Designing a minibinder against an isochorismatase-like protein

Our target is an isochorismatase-like domain-containing protein from unclassified Candidatus Hadarchaeia.

Target sequence: MVRIDGTSFGSITVDGKHYLHDVWILADGSIRRRNRNHEFTLNEFDFLLKGKPELVIVGTGQSGCVEVDKEASELAVKQGVKIIDEITPDALKQYNEEANAGRKVAGAFHVTC

Starting minibinder: MSEKAREIITKIQRVLPSIKMLFKLIEEQGGVTDDSKHIFRLDVELLIKHIRDFFKQVEIDNQ

This is the structural model for those sequences.
Amino acid sequence: MVRIDGTSFGSITVDGKHYLHDVWILADGSIRRRNRNHEFTLNEFDFLLKGKPELVIVGTGQSGCVEVDKEASELAVKQGVKIIDEITPDALKQYNEEANAGRKVAGAFHVTC
Amino acid sequence: MSEKAREIITKIQRVLPSIKMLFKLIEEQGGVTDDSKHIFRLDVELLIKHIRDFFKQVEIDNQ
Repeated sequence: MVRIDGTSFGSITVDGKHYLHDVWILADGSIRRRNRNHEFTLNEFDFLLKGKPELVIVGTGQSGCVEVDKEASELAVKQGVKIIDEITPDALKQYNEEANAGRKVAGAFHVTC
Repeated sequence: MSEKAREIITKIQRVLPSIKMLFKLIEEQGGVTDDSKHIFRLDVELLIKHIRDFFKQVEIDNQ
């Protein structure tokens, strides 16, 4: 089970490993580099949906600079897959809670603003 | 001021912590490092975009 240990400006720690960039946590628990972007795009959401997650968590940055694209939100409604977007310090807590509750969760985490 | 202009101000305010952190890092390191450039480049560009968008919206609002 993947656990997000913490975050600070410019970094996130997942399963004891320190990442100095944005990350995806895929529904299968694998961790990938997320290219830095202030949008959570439809293409990005489509990619995360391939793992058939029950929900997708978007860490929008330490001060919330990431915006979820309208098209991604519309697809979420259509597919019945909830997007939860929060500033990254709060998003990590939500991720850990949902994963610990046994939900299949994918996430995208922005680590700067 | 229009609601749209106010929303852009909120976006500017969200970027400001990055800028403060960048200046703190520059002061502590005695200059701009590769790490500082890497971390803040997109955030600085985002700030510039939002400021430009704000004044564009002010022009629209004054019509």

Every structure and binding outcome here comes from computed models of the complex rather than from measurement.

We begin with I39V+L46R. On the binder's second helix, Ile39 grazes target Arg36 and Thr112, while Leu46 rests against target His38 and Cys65. The prediction classes this pair as affinity-reducing. The variant has no reliable placement on the target, perhaps because charged arginine suits leucine's patch poorly. The starting design remains the current lead.

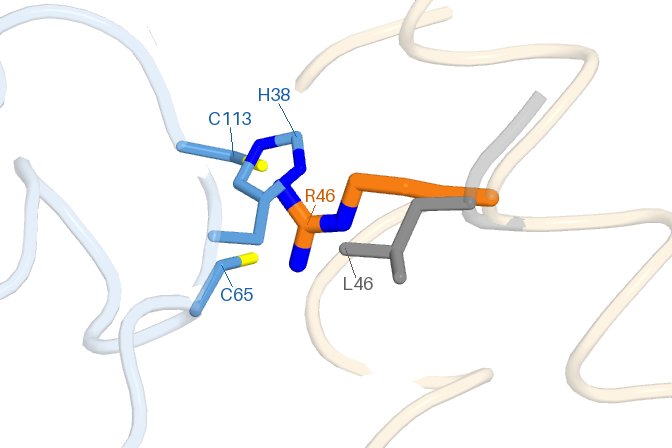
L46R overlaid on the earlier pose near target His38, Cys65 and Cys113, with the old side chain gray, the new one orange and target residues blue. These views use one predicted model apiece and draw its polar contacts as dashes; some don't hold up in repeat predictions, and the text doesn't count them.

Next comes I39L+L42Y, changing Ile39 again along with binder Leu42, which lies against target Arg36. With these substitutions, the complex is expected to form less readily. No clear binding arrangement emerges, so we can only suspect that the bulky tyrosine or the differently branched leucine fits badly around that arginine.

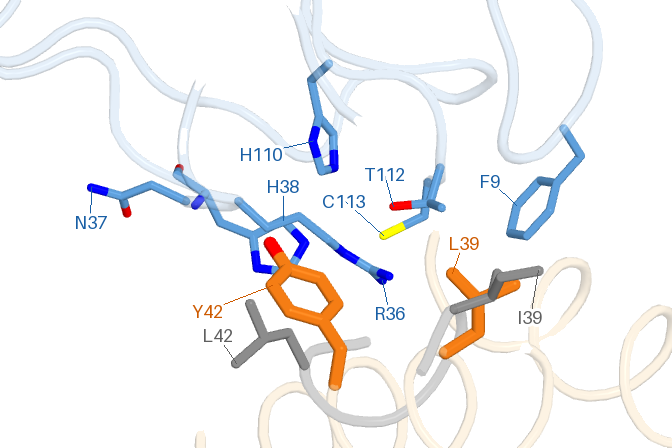
I39L+L42Y on the earlier pose, near target Arg36, His38 and Thr112.

K11R+D43L alters two polar contacts: binder Lys11, on the first helix, forms a salt bridge with target Glu67, and binder Asp43 hydrogen-bonds to target His38. Carrying both, the binder is predicted to bind worse than the current lead. Its position is uncertain. Arginine keeps the charge while leucine's side chain cannot hydrogen-bond, but either change could be responsible.

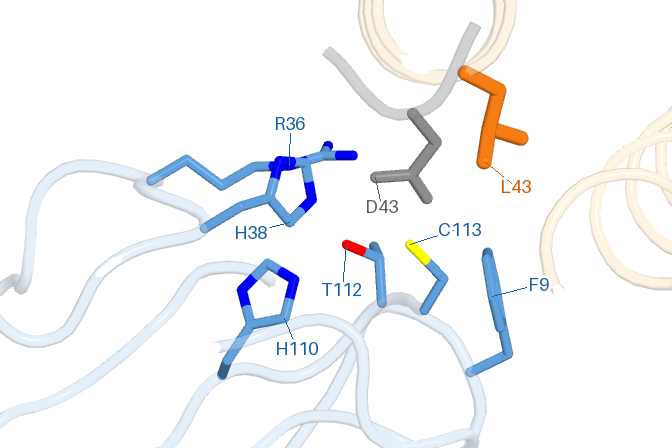
D43L on the earlier pose, near target His38, Thr112 and Cys113.

Now consider I12M+L25K+E45Q. None of binder Ile12, Leu25 and Glu45 holds a steady contact with the target. Of the current lead and this variant, the better predicted binder is the variant, by far, and we carry it forward. Lys25 now lies against target Phe9, while Met12 and Gln45 still have no steady partner.

Elsewhere, binder Val15 meets target Cys113 and binder Asp35 gains a salt bridge to target Arg36. Binder Ser18 leaves target Phe9, and Asp43 loses its hydrogen bond. Lysine may suit this spot because its carbon chain can cover an aromatic ring while its charge stays in water, though we cannot credit one substitution alone.

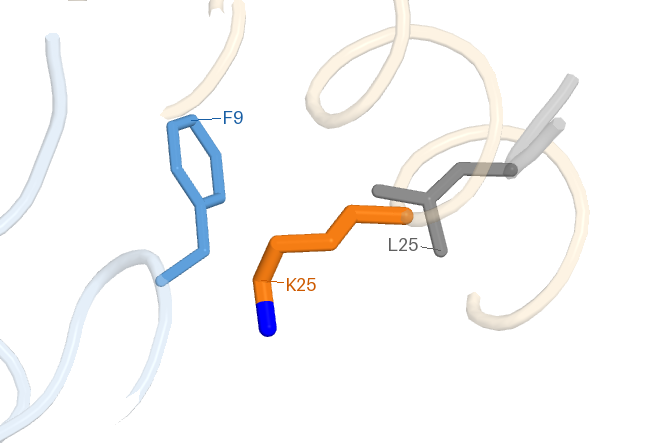
L25K beside target Phe9.

In S18P+K25R, we replace that lysine on target Phe9 and also binder Ser18, which touches target Cys113 and hydrogen-bonds to its backbone. The computed verdict is affinity-reducing. Pro18 touches target Phe9 and Cys113, Arg25 keeps the Phe9 contact and bonds to its backbone, and binder Asp43 regains its bond to target His38. These gains may not repay the loss of serine's hydrogen bond or proline's strain on the helix.

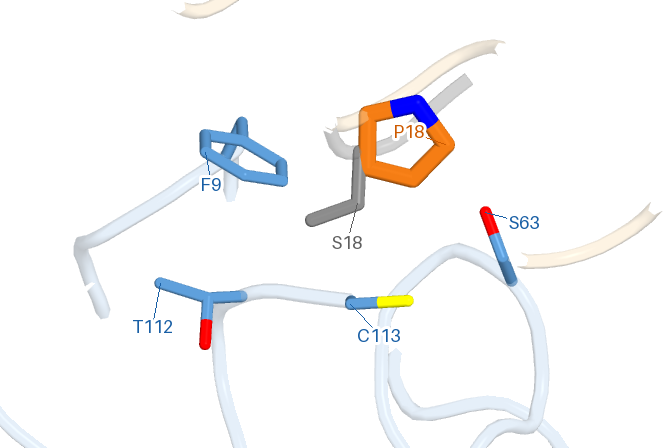
S18P with target Phe9, Ser63, Thr112 and Cys113.

V15K+H38M changes binder Val15, against target Cys113, and the binder's own His38, which just brushes target Arg36. The models suggest this complex will form much less readily. They settle on no dependable arrangement, and pushing a lysine's charge into valine's nonpolar contact is one plausible cause.

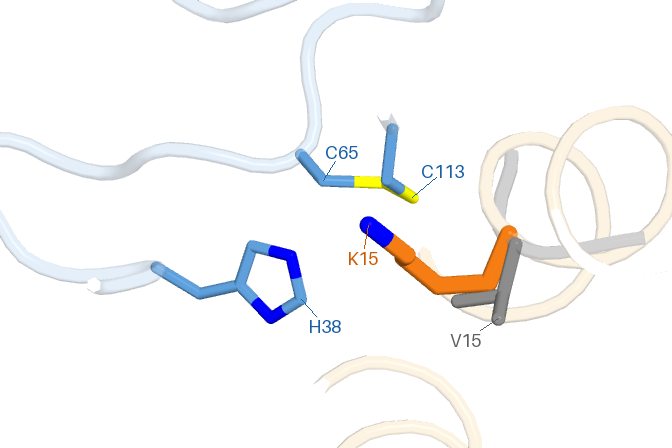
V15K on the earlier pose, near target His38, Cys65 and Cys113.

In P17T+R52K, binder Pro17 only skims target Ser63, and binder Arg52 has no lasting contact. With this pair, the binder is predicted to bind better, and it becomes the current lead. Thr17 and Lys52 engage the target no more than their predecessors, and binder Val15 loosens from target Cys113. The contacts do not explain the gain, though removing a proline may steady the first helix.

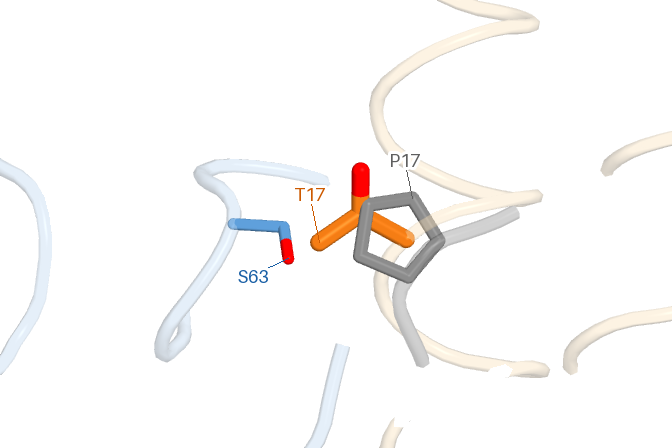
P17T beside target Ser63.

H38R+L42N+D43H takes us back to the second helix. Binder His38 brushes target Arg36, Leu42 leans on it, and binder Asp43 now sits against target Cys113. Between lead and variant, the prediction strongly favors the current lead. The variant finds no convincing position. Possibly Arg38 repels the target's arginine while Asn42 offers it less nonpolar surface.

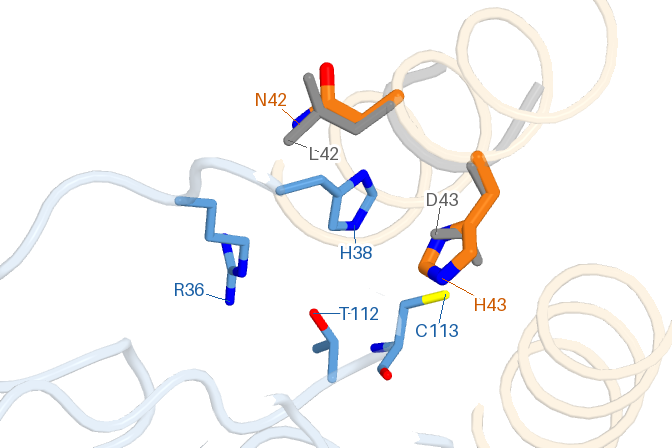
L42N+D43H on the earlier pose, near target Arg36, His38 and Cys113.

On the first helix, R14Q+L22M replaces Arg14, which contacts target Ser63, and Leu22, which contacts target Phe9. This design is modelled as sharply affinity-reducing. Without a trustworthy structure, we can only infer that glutamine's shorter reach or methionine's different shape weakens those contacts.

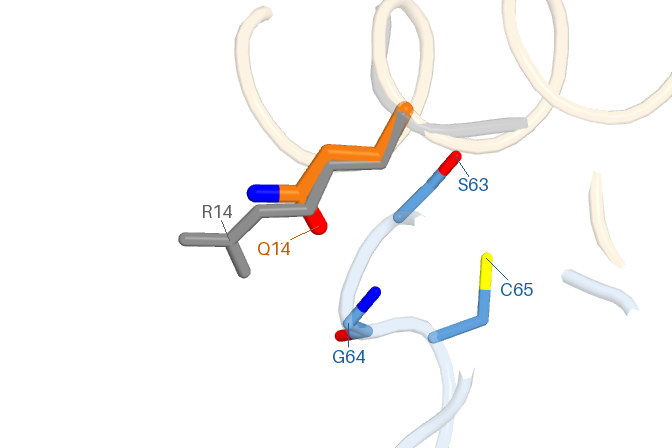
R14Q on the earlier pose, near target Ser63, Gly64 and Cys65.

L22P+L42M exchanges the binder leucines lying against target Phe9 and Arg36, respectively. After these changes, the complex is predicted to form far less readily. Its geometry is unresolved. Proline lacks the backbone hydrogen that a helix uses for bonding, making it the likelier culprit.

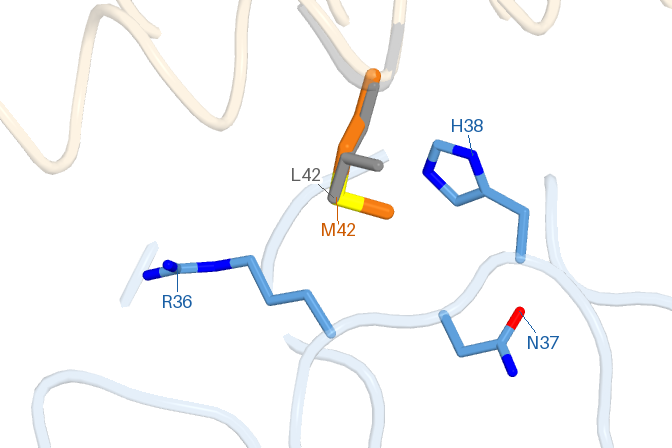
L42M on the earlier pose, near target Arg36, Asn37 and His38.

With L22E+D35L, we change binder Leu22 on target Phe9 and binder Asp35, the salt-bridge partner of target Arg36. So altered, the binder is expected to bind far worse than the current lead. It cannot be placed reliably. A charge facing the ring and a hydrocarbon facing the arginine probably mismatch both sites.

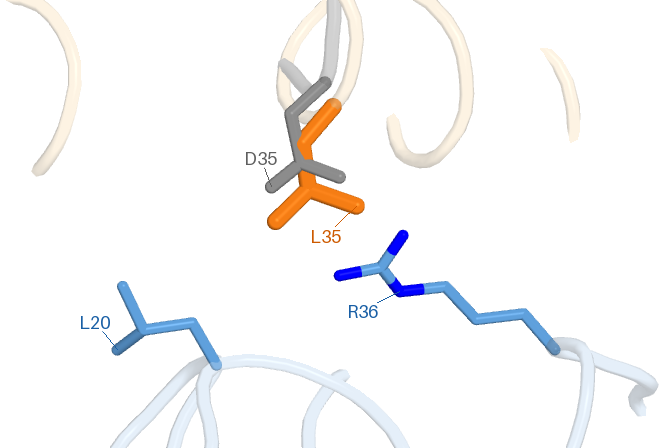
D35L on the earlier pose, near target Leu20 and Arg36.

L22F+L42D returns to the two binder leucines on target Phe9 and Arg36. Of the two designs, the current lead is much the better predicted binder. Phe22 still meets Phe9, and Asp42 even forms a salt bridge with Arg36. However, binder Asp35 loses its own bridge, and binder Ile39 loses contact with that arginine. A new salt bridge may thus cost more than it brings when its partner is already engaged.

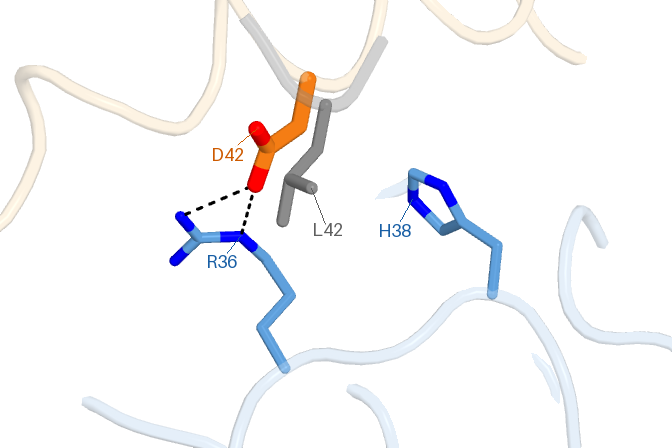
L42D with target Arg36 and His38.

Now take V15M+I39T. In the current lead, Val15 lightly touches target Cys65 and Cys113, and Ile39 nestles among target Phe9, Arg36 and Thr112. We get a prediction of strongly reduced affinity. No binding mode is well defined. Threonine may be too small and polar for isoleucine's place, or methionine too long for valine's.

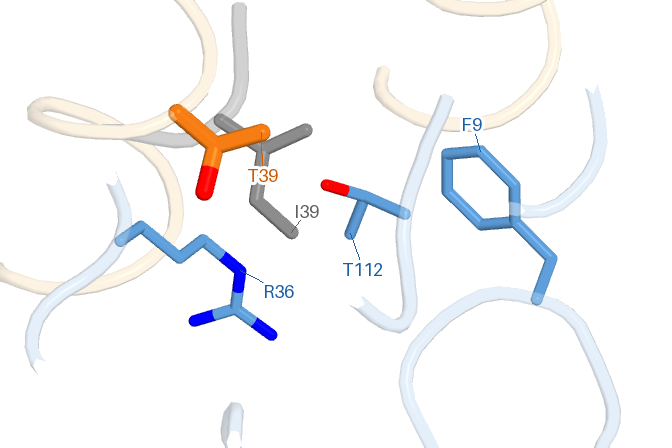
I39T with target Phe9, Arg36 and Thr112.

K11I+V15E+D43Y replaces binder Lys11, paired with target Glu67, together with binder Val15 and Asp43, both beside target Cys113. With all three, the modelled complex forms much less readily. We have no firm contacts to inspect, but isoleucine cannot keep the salt bridge, and added charge and bulk near the cysteine may compound that loss.

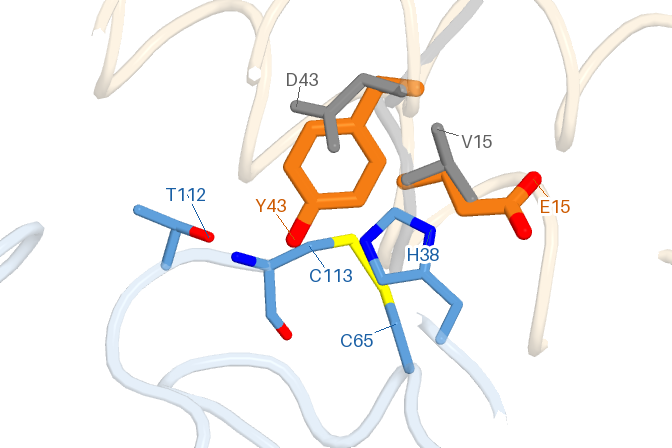
V15E+D43Y on the earlier pose, near target His38, Cys65 and Cys113.

K25R+D43N changes binder Lys25 on target Phe9 and binder Asp43 on target Cys113. Carrying these, the binder is computed to bind far worse than the current lead. Its placement is unclear, so contacts offer no explanation. Both designs with Arg25 fall behind, yet neither isolates it, and losing aspartate's charge could also matter.

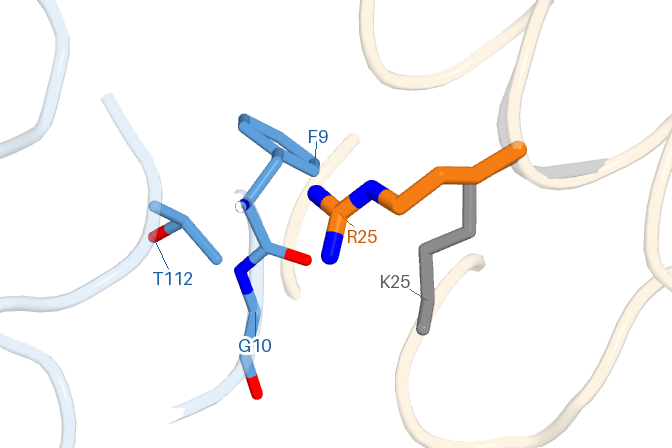
K25R on the earlier pose, near target Phe9, Gly10 and Thr112.

S18N+K25M+D43I alters those same two contacts plus binder Ser18, which hydrogen-bonds to the backbone of target Cys113. The better predicted binder here is the current lead, by a wide margin. The variant lacks a credible docking position, perhaps because larger side chains at binder positions 18 and 43 crowd that cysteine.

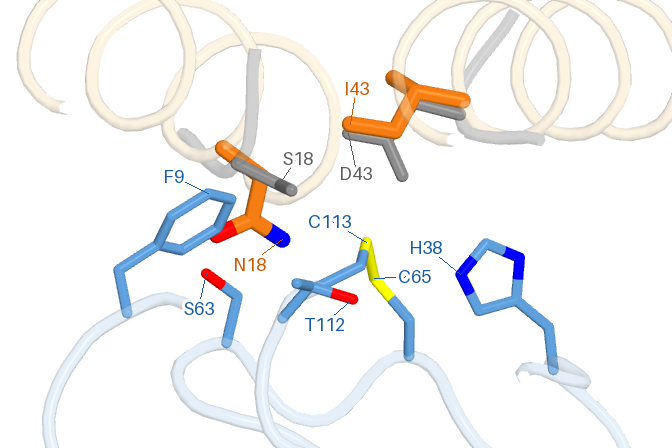
S18N+D43I on the earlier pose, near target Phe9, His38 and Cys113.

L22M+D35Y revisits binder Leu22, against target Phe9, and binder Asp35, paired with target Arg36. The models class it as heavily affinity-reducing. They give no secure arrangement. Tyrosine, like leucine earlier, cannot supply aspartate's negative charge, which suggests the bridge matters, although Leu22 changes in both cases.

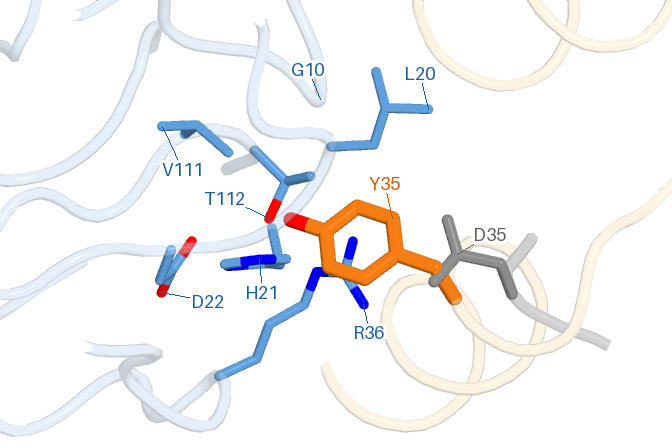
D35Y on the earlier pose, near target Leu20, Arg36 and Thr112.

In H38E+D53N, binder His38 grazes target Arg36, and binder Asp53 has no consistent contact. With this pair, the complex is expected to form more readily, and the variant becomes the current lead. Glu38 still only grazes Arg36 and Asn53 has no steady partner, but binder Lys49 gains a salt bridge to target Glu39. Negative charge near the arginine may help, though the two substitutions are not separated.

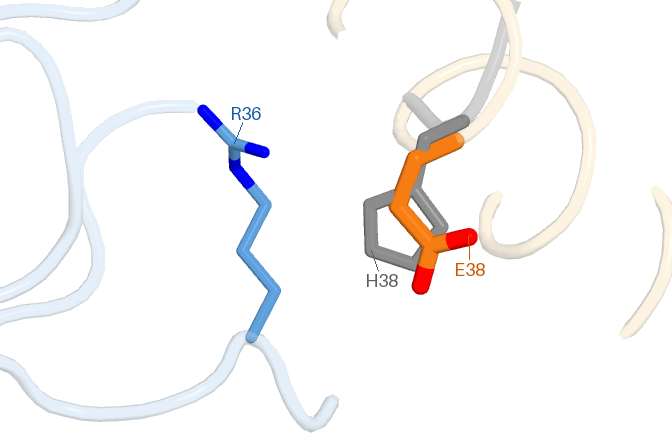
H38E beside target Arg36.

R14I+D35N+E38R changes binder Arg14, on target Ser63, and binder Asp35 and Glu38, which respectively bridge to and brush target Arg36. Bearing all three, the binder is predicted to bind far worse than the current lead. Its position is again in doubt. Swapping two acids for a neutral and a positive residue plausibly turns attraction to the arginine into repulsion.

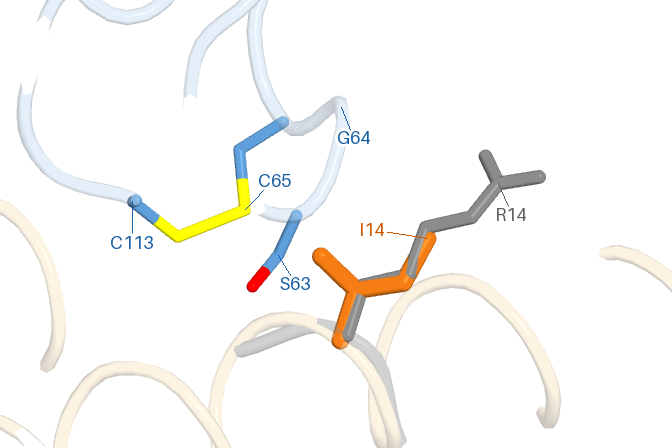
R14I on the earlier pose, near target Ser63, Gly64 and Cys65.

The best design overall therefore carries I12M+P17T+L25K+H38E+E45Q+R52K+D53N. It has a confidently modelled interface and is predicted to bind far better than the start.

Its sequence: MSEKAREIITKMQRVLTSIKMLFKKIEEQGGVTDDSKEIFRLDVQLLIKHIKNFFKQVEIDNQ

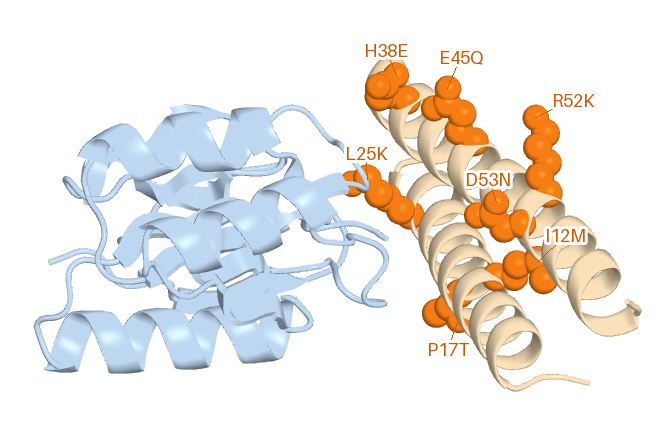
The whole final complex, with the target pale blue, the binder pale orange and side chains that differ from the start as orange spheres.

So what does this target want? On the binder's first helix, the predictions favor a positive Lys11 for target Glu67, a long Arg14 against target Ser63, and a small, hydrogen-bonding Ser18 at target Cys113. Binder Met21, Leu22 and the carbon chain of Lys25 supply nonpolar surface for target Phe9.

On the second helix, they favor surrounding target Arg36 with acidic Asp35 and nonpolar Ile39 and Leu42, with Glu38 nearby. Binder Asp43 offers a compact side chain to target Cys113, binder Leu46 covers target His38 and Cys65, and binder Lys49 pairs with target Glu39.

They disfavor proline in the first helix, charge or bulk at binder position 15, arginine at binder position 38, and replacing binder Leu22, Asp35, Ile39, Leu42 or Asp43. Because the substitutions come in groups, each of these preferences is an inference. Still, every predicted gain comes from changing residues with little or no target contact while leaving the main contact residues in place.